# Mutating a minibinder against a carboxymuconolactone decarboxylase-like protein

The binder covered a largely hydrophobic surface with charged edges, formed by the target's N-terminal segment, a neighboring helix and its C-terminal tail. The target was a carboxymuconolactone decarboxylase-like domain-containing protein from Rhodobacterales, and the binder had 82 residues and three helices. Nothing here was measured: every structure and outcome was predicted.

Target sequence: MAHNPAVLDGFLSFWAALDQSGLSAEDREVICMDMAVQNGCHYCVPAHLGMAQARGVDMVMIEQIAQGALLSGNSRAAKLQGLTRRLVETGGQLSDGELEQARADGFDNAQLVAIVAEIAHCHFTNSFNRLARTEPDAHFPDWP

Starting binder, the first working design: SDFDRFQRRFRRRYRARVRELAEDDPDPDNYSDYLRDAFIRTIDDFRDLYDDARRDYDDDDENDERLRALRVLLRFLKSLLA

Backbone model:
């Protein structure tokens, strides 16, 4: 990404805006982990496990998504995983009924904008890492 | 979280370096180089923070969390250099 500094700068600005989007760390990691798995980004999955742990997210739930599971039950995370898949599958073209269901599930218009933004961010990082053939980096000097 | 605090600190330092480089040499043809240089140098700053945290003999849980957050952040930022 740093081979195009203008794109890198825009990416870093967008990433910082997502920190202020109104989605929780858990919301964001649910979206990004599910997308990494569905996109087959082998670098992105372990990277998001590390980020989820560092951010204090429920690791039992995130590891279920990392293994390819659909979360069961009526939790916010399960509803968000389902909504994320529908937004990706439809390209954002939810039916009126699906949109009303998302609002009833607790995702207001500001959160729906943030969810679409997070999806776009994950598409960008997943496509870039697959294009660049990024490997899971086990090595920085002097660390495990 | 420590990760979120380090992410915000990284952004502030990166933006400050971009401003410093652009103020010292305002040639718009060099701006892309300033963005790249600011990013690389700010990563190096955070590697120094990681190394400083590792030199601390206090092996408490706070130091472990800080090291984990820095390691995860640096790994992600390094992936953007590819």
């Amino acid at each position: 990404m740093a081979h195009n500094p203008a794109v890198l700068d825009g990416f870093l600005s967008f990433w910082a805006a997502l920190d202020q989007s109104g989605l929780s760390a858990e919301d964001r990691e649910v979206i990004c982990m599910d997308m990494a798995v569905q996109n087959g980004c082998h670098y992105c999955v372990p990277a998001h496990l590390g980020m989820a742990q560092a951010r204090g997210v429920d690791m039992v739930m995130i590891e279920q998504i990392a293994q390819g599971a659909l979360l069961s039950g009526n939790s916010r995370a399960a509803k968000l995983q389902g909504l994320t898949r529908r937004l990706v599958e439809t390209g954002g073209q939810l039916s009126d009924g699906e949109l009303e269901q998302a609002r009833a599930d607790g995702f207001d218009n500001a959160q729906l904008v943030a969810i679409v933004a997070e999806i776009a961010h994950c598409h960008f990082t997943n496509s870039f890492n697959r294009l660049a053939r990024t490997e899971p980096d086990a090595h920085f000097p002097d660390w495990p | 979280s420590d990760f979120d605090r380090f992410q915000r600190r990284f952004r502030r330092r990166y933006r400050a370096r971009v401003r410093e480089l652009a103020e010292d040499d305002p040639d718009p043809d060099n701006y892309s180089d300033y963005l790249r240089d600011a990013f690389i140098r700010t990563i190096d700053d955070f590697r120094d923070l990681y190394d400083d945290a590792r030199r601390d003999y206090d092996d408490d849980d706070e130091n472990d969390e800080r090291l984990r957050a820095l390691r995860v952040l640096l790994r992600f930022l390094k992936s953007l250099l590819a």

## Mutant 1: L35E, R71W, L81K

With L35E, R71W and L81K applied, predicted binding was reduced. Binder L35 had rested against target P5 and D9. Glutamate stayed there, putting like charges together, which may have outweighed W71's new hold on target F140 and P141. Position 81 remained peripheral. The starting design stayed.

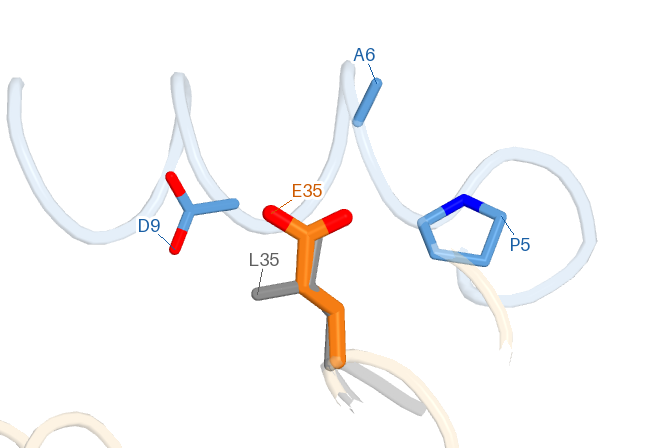
L35E beside target P5, A6 and D9, with the old side chain gray, the new one orange and target residues blue. Each close-up shows one of several predicted models, with close polar atoms joined by dashes; the text follows the consensus of the predictions, so the two can differ.

## Mutant 2: S1T, R36E, F76M

Modelled binding after S1T, R36E and F76M was weaker, so they were dropped. Binder positions 1 and 36 kept their partners, target R55 and P5. In helix 3, methionine retained F76's contacts with target W15 and M51 but lost target F11, perhaps filling this hydrophobic site less well than a ring.

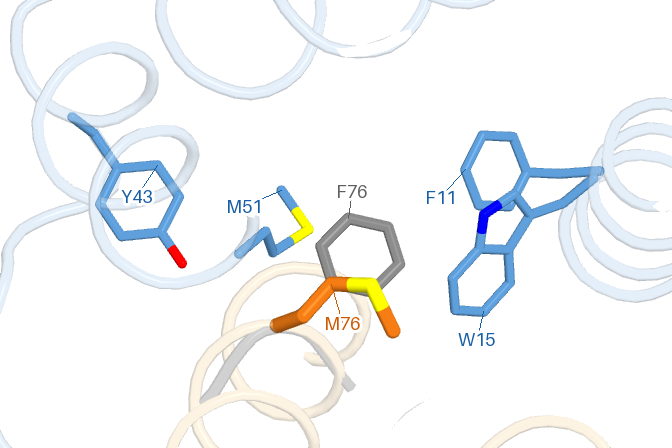
F76M among target F11, W15, Y43 and M51.

## Mutant 3: L35E, R36W, F76Y

From what the model said, L35E, R36W and F76Y likely diminished binding greatly, and they were discarded. The old side chains had touched target P5, D9 and the patch around W15. The mutant could not be placed reliably, so repulsion between binder E35 and target D9 was only a suspect.

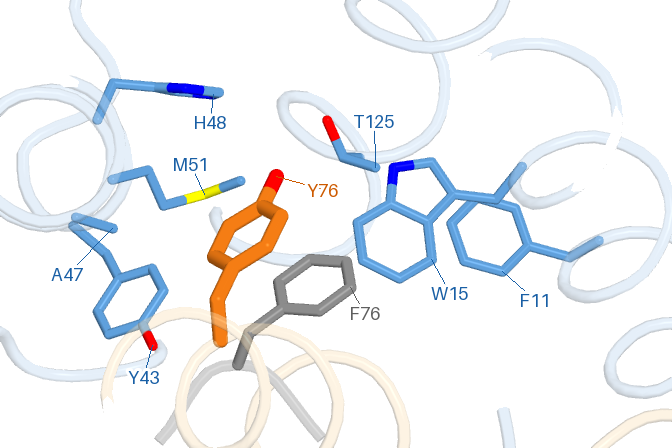
F76Y with target F11, W15, Y43 and M51.

## Mutant 4: Y14V, R68K, R75G

The computed verdict on Y14V, R68K and R75G was roughly unchanged binding, and the working design stood. Valine lost Y14's hydrogen bond to target D9, and lysine only grazed target Q53. Glycine gave up R75's packing against target F140 and W143 but made a backbone hydrogen bond to target Y43. New bonds from binder Q7 to target W15 and D19 may have compensated.

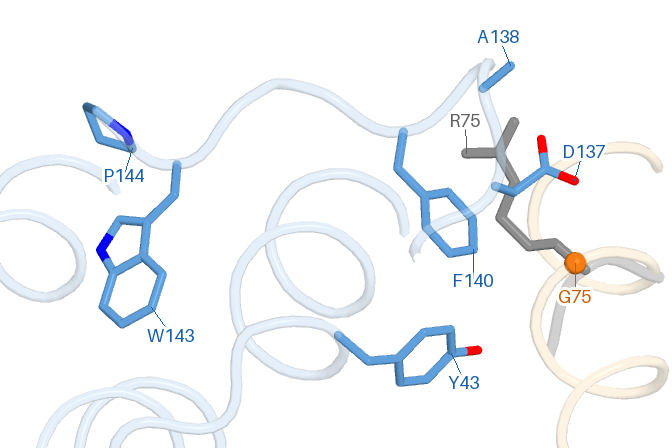
R75G with target Y43, F140 and W143.

## Mutant 5: R36Y, F39M, L74H

Compared with the working design, R36Y, F39M and L74H produced far looser predicted binding and were rejected. Binder R36 had met target P5, F39 had covered target L8 and L12, and L74 had touched target F140. Disrupted hydrophobic packing was plausible, but no trustworthy complex emerged to show it.

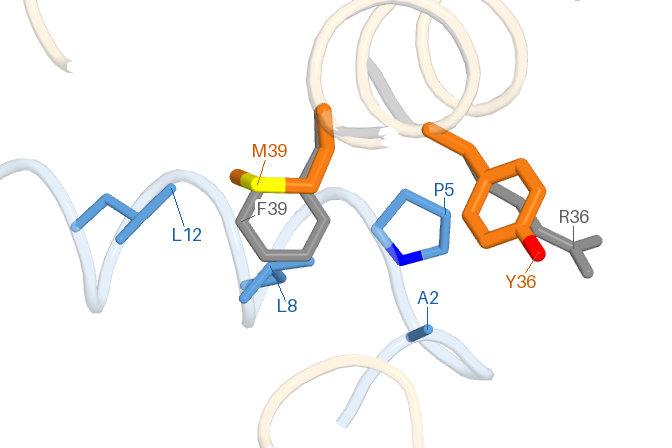
F39M and R36Y near target A2, P5, L8 and L12.

## Mutant 6: K78R, L80F, A82Q

Predicted affinity for the K78R, L80F, A82Q mutant went up, making it the working design. Arginine kept the lysine's contact with target F140, reached W143 and formed a salt bridge with D137. Binder F80 preserved the backbone bonds to target M1 and A2 while trading target L8 for aromatic W15. Binder Q82 reached beyond alanine to target F128 and A132 and hydrogen-bonded to T134. Any of these could have helped.

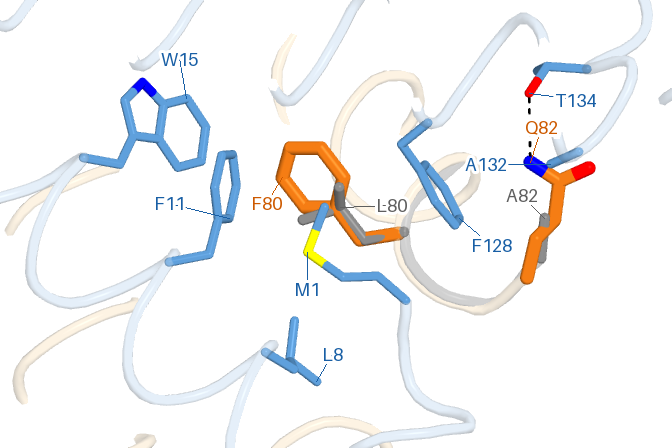
L80F and A82Q with target M1, F11, W15, F128 and T134.

## Mutant 7: R71N, F76Y, L77F

With R71N, F76Y and L77F applied, binding was predicted to weaken, and none was kept. Binder Y76 and F77 both gained packing against target W15, but the short asparagine lost R71's contact with target P144. Binder I43 also left target W143, so the added aromatic packing may not have covered losses elsewhere.

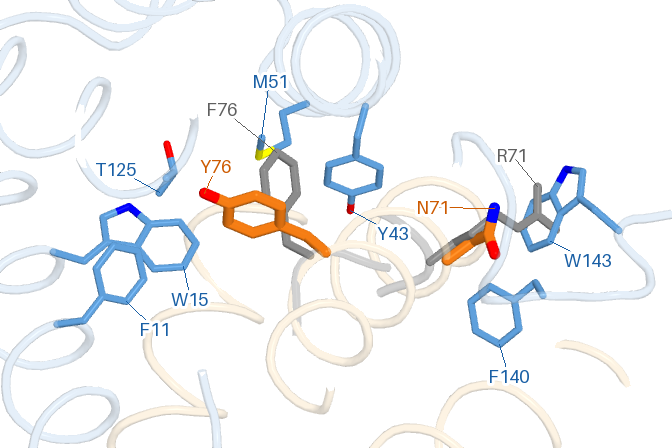
F76Y and R71N with target W15, Y43, M51 and W143.

## Mutant 8: R68N, R71K, F76Y

Modelled binding after R68N, R71K and F76Y was improved, and all were carried forward. Tyrosine exchanged target A47 for W15 while keeping M51, and asparagine let go of target Q53. Lysine, unlike the asparagine in mutant 7, still reached target P144. F76Y had now appeared in both weaker and stronger mutants, so its companions apparently mattered.

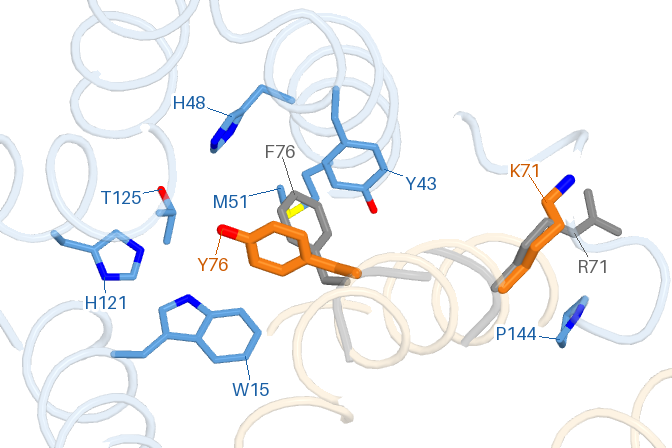
F76Y and R71K with target W15, M51 and P144.

## Mutant 9: Y50I, K71N, S79P

According to the model, Y50I, K71N and S79P likely diminished binding, so they were dropped. The shorter side chains at binder positions 50 and 71 lost target P144. Proline kept serine's contact with target Y43 and added T134, but it lacks a backbone NH and may have strained helix 3.

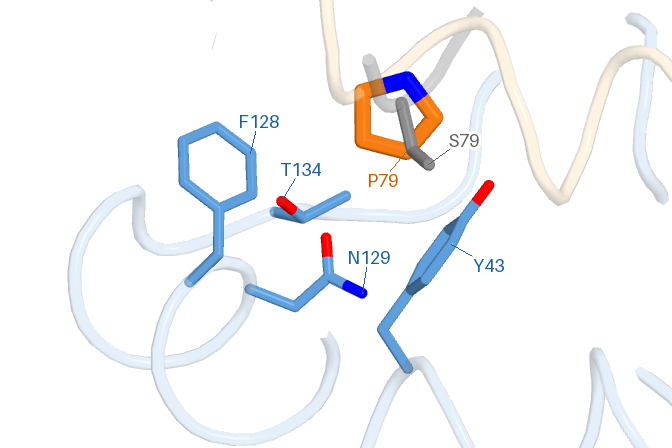
S79P beside target Y43, F128, N129 and T134.

## Mutant 10: Y14N, Y76W, S79V

The verdict on Y14N, Y76W and S79V was sharply reduced predicted binding, and they were discarded. No dependable binding mode was found. Asparagine may have fallen short of Y14's partners, target D9 and L12, while tryptophan and valine may have crowded the region around target M51 and Y43.

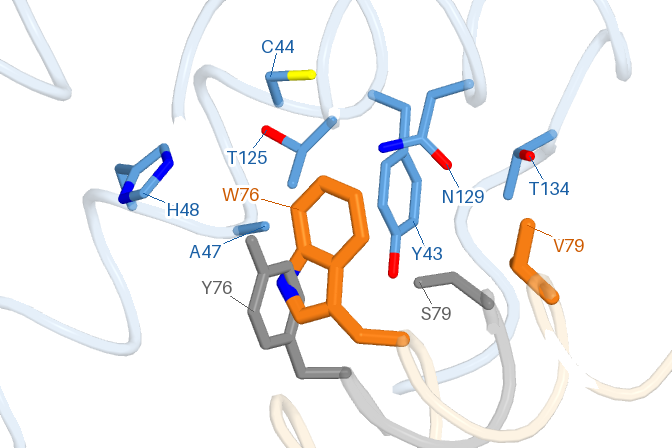
Y76W and S79V near target Y43, A47, H48 and T125.

## Mutant 11: R36Q, R47A, R75Q

Against the working design, R36Q, R47A and R75Q produced looser computed binding and were set aside. Binder Q36 added a hydrogen bond to the backbone of target A2, but alanine abandoned target D142 and W143, and binder Q75 lost the bonds to target Y43 and P144. Removing positive charge near the acidic tail possibly contributed.

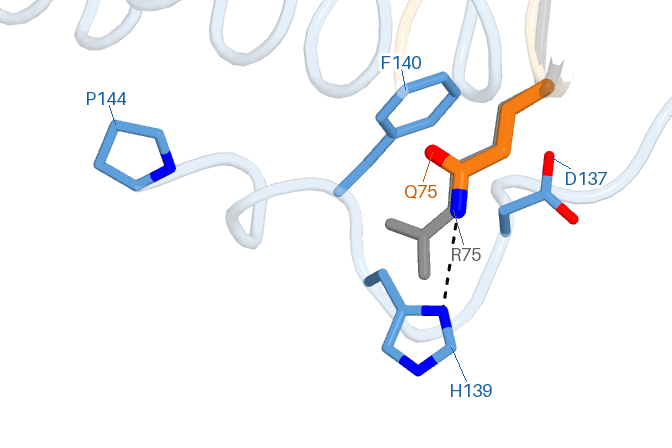
R75Q with target D137, H139, F140 and P144.

## Mutant 12: Q7K, R11L

Predicted affinity for the Q7K, R11L mutant rose, and it became the working design. Glutamine had simply leaned on target W15. Lysine also bonded to that residue's backbone and took over binder R8's salt bridge with target D19, despite target R28 nearby. Leucine traded a hydrogen bond to target S13 for packing against target L12, keeping A16. A nonpolar side chain plausibly suited that greasy stretch.

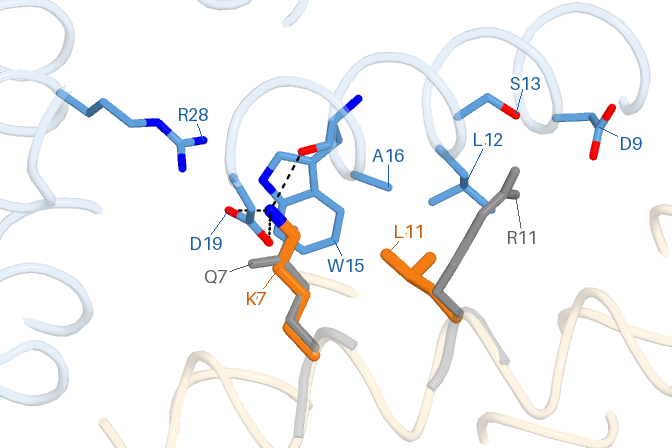
Q7K and R11L with target L12, W15, A16, D19 and R28.

## Mutant 13: Y14K, V72L, L73D

With Y14K, V72L and L73D applied, expected binding fell steeply, and they were rejected. Binder Y14 had bonded to target D9, V72 had sat against target G50 and M51, and L73 had brushed target W15. Aspartate in such nonpolar surroundings looked costly, but the modelled complex was too uncertain to assign blame.

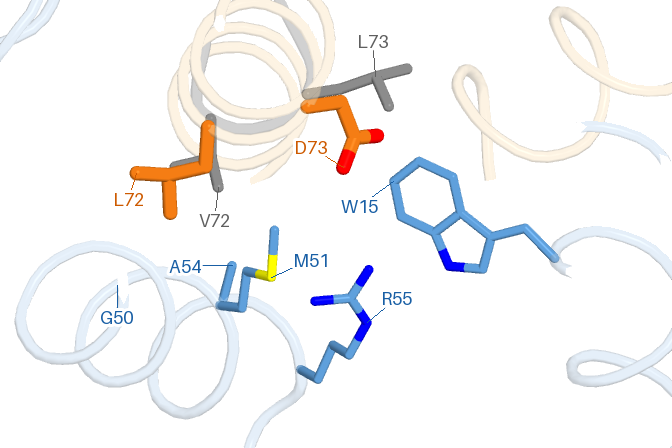
V72L and L73D near target W15, G50 and M51.

## Mutant 14: F3W, R17N, R47K

Computed binding after F3W, R17N and R47K was about the same, so the working design stayed. Tryptophan kept F3's contacts with target M51, A54 and R55 and added W15. Lysine stood in for arginine at target D142 and W143, and position 17 remained off the interface. Losing binder R78's salt bridge may have offset any gain.

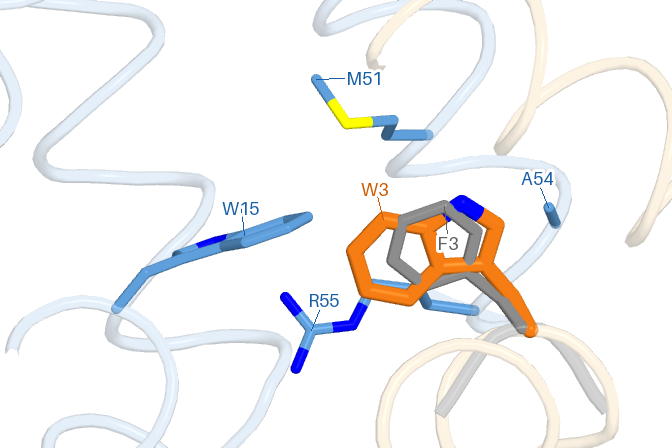
F3W against target W15, M51, A54 and R55.

## Mutant 15: Y50K, K71M

The model indicated that Y50K and K71M likely weakened binding, and neither was kept. Both old side chains had touched target P144, whereas neither replacement found a lasting partner. Binder I43 and R47 also lost target W143, suggesting a rearranged tail.

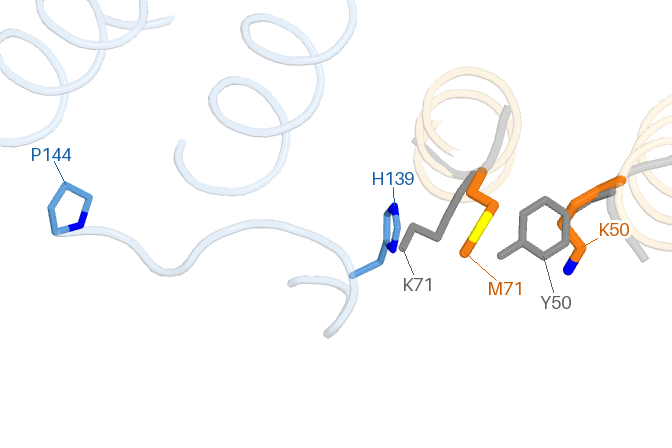
K71M and Y50K near target H139 and P144.

## Mutant 16: L35A, L74G

The predicted verdict on L35A and L74G was reduced binding, so both were dropped. Alanine still touched target P5 and D9, though with less hydrophobic surface to offer. Glycine lost L74's contact with target P144 and may also have destabilized helix 3.

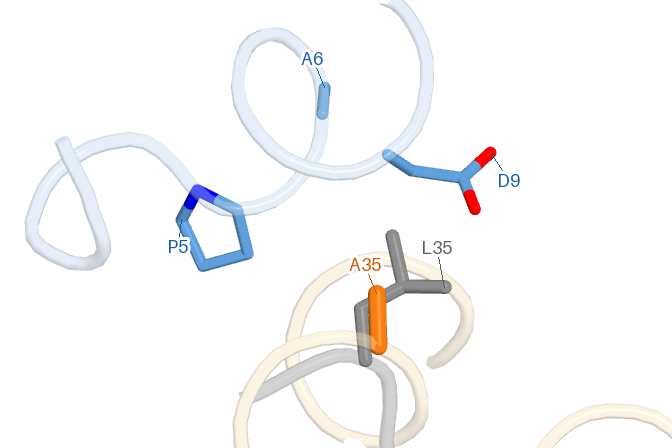
L35A beside target P5, A6 and D9.

## Mutant 17: F3T, R47F, L74V

Relative to the working design, F3T, R47F and L74V produced much looser modelled binding and were discarded. Threonine kept target R55 but lost the ring's contacts with M51 and A54, and binder D4's salt bridge to target R55 disappeared. Binder positions 47 and 74 both released the target's tail. Weakening separate patches together might explain the large drop.

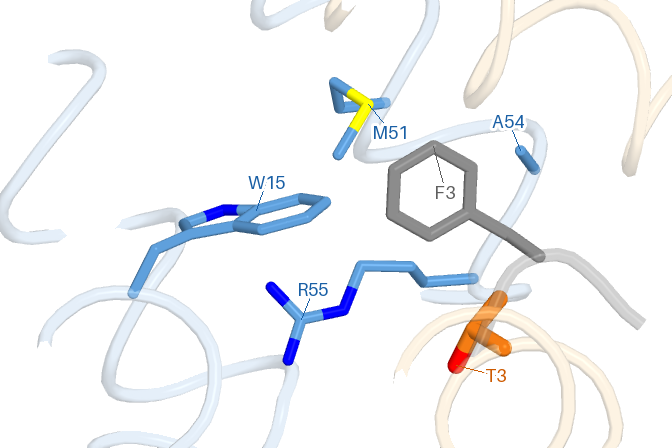
F3T with target W15, M51, A54 and R55.

## Mutant 18: L11F, Y50E

Predicted affinity for the L11F, Y50E mutant went down, and the working design stood. Phenylalanine kept leucine's contacts with target L12 and A16 and added W15. Glutamate lost Y50's contact with target P144, and its charge may have been unwelcome near the acidic tail.

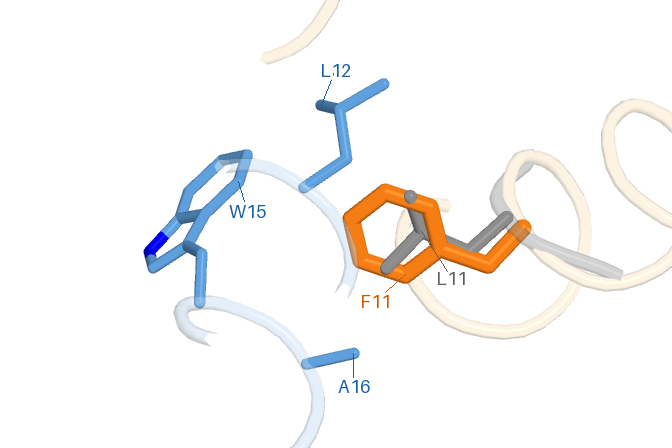
L11F against target L12, W15 and A16.

## Mutant 19: R47Y, R75I

With R47Y and R75I applied, predicted binding was roughly maintained, and neither was adopted. Tyrosine lost target D142 and W143, while isoleucine swapped hydrogen bonds to target Y43 and P144 for packing on H139 and F140. Binder Y50 and K71 lost target P144 too, so that loss alone could not explain earlier declines. The tail apparently had alternative ways to settle.

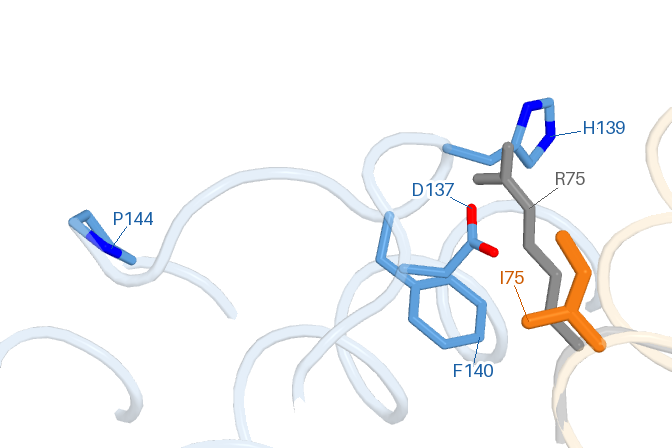
R75I with target D137, H139, F140 and P144.

## What this target wants from a binder

Mutant 12 was the best overall, with far better predicted binding than the start. It carried Q7K, R11L, R68N, R71K, F76Y, K78R, L80F and A82Q.

Final sequence: SDFDRFKRRFLRRYRARVRELAEDDPDPDNYSDYLRDAFIRTIDDFRDLYDDARRDYDDDDENDERLNALKVLLRYLRSFLQ

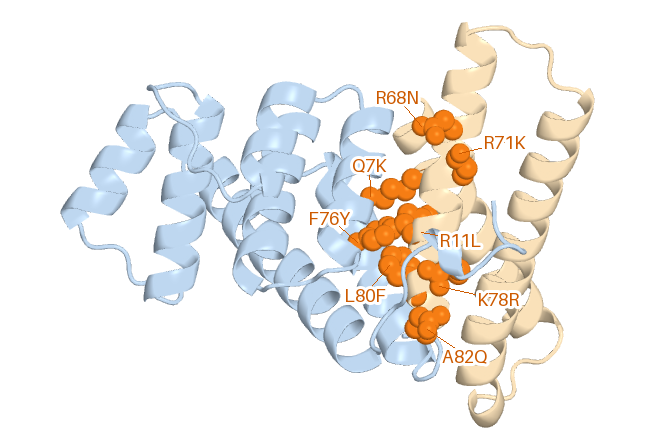
The final complex, with the target pale blue, the binder pale orange and side chains that differ from the start as orange spheres.

No mutation was tested alone, so individual preferences remain inferences. The predictions favored a hydrophobic center: aromatics at binder positions 3, 76 and 80 over the target's F11, W15 and M51 patch, supported by binder L11, L35, F39 and V72. Around it they favored complementary charges, with binder D4, K7 and R78 facing target R55, D19 and D137, respectively. Binder positions 80 and 82 held the target's N-terminus through backbone bonds, and Q82 also reached target F128 and A132.

Binder positions 47 and 75 tolerated some variety, whereas every mutant replacing L35, Y50 or L74 fared worse. The predictions argued against acids at binder positions 35, 50 and 73, a small residue at 3, tryptophan at 76, and helix breakers at 74 or 79.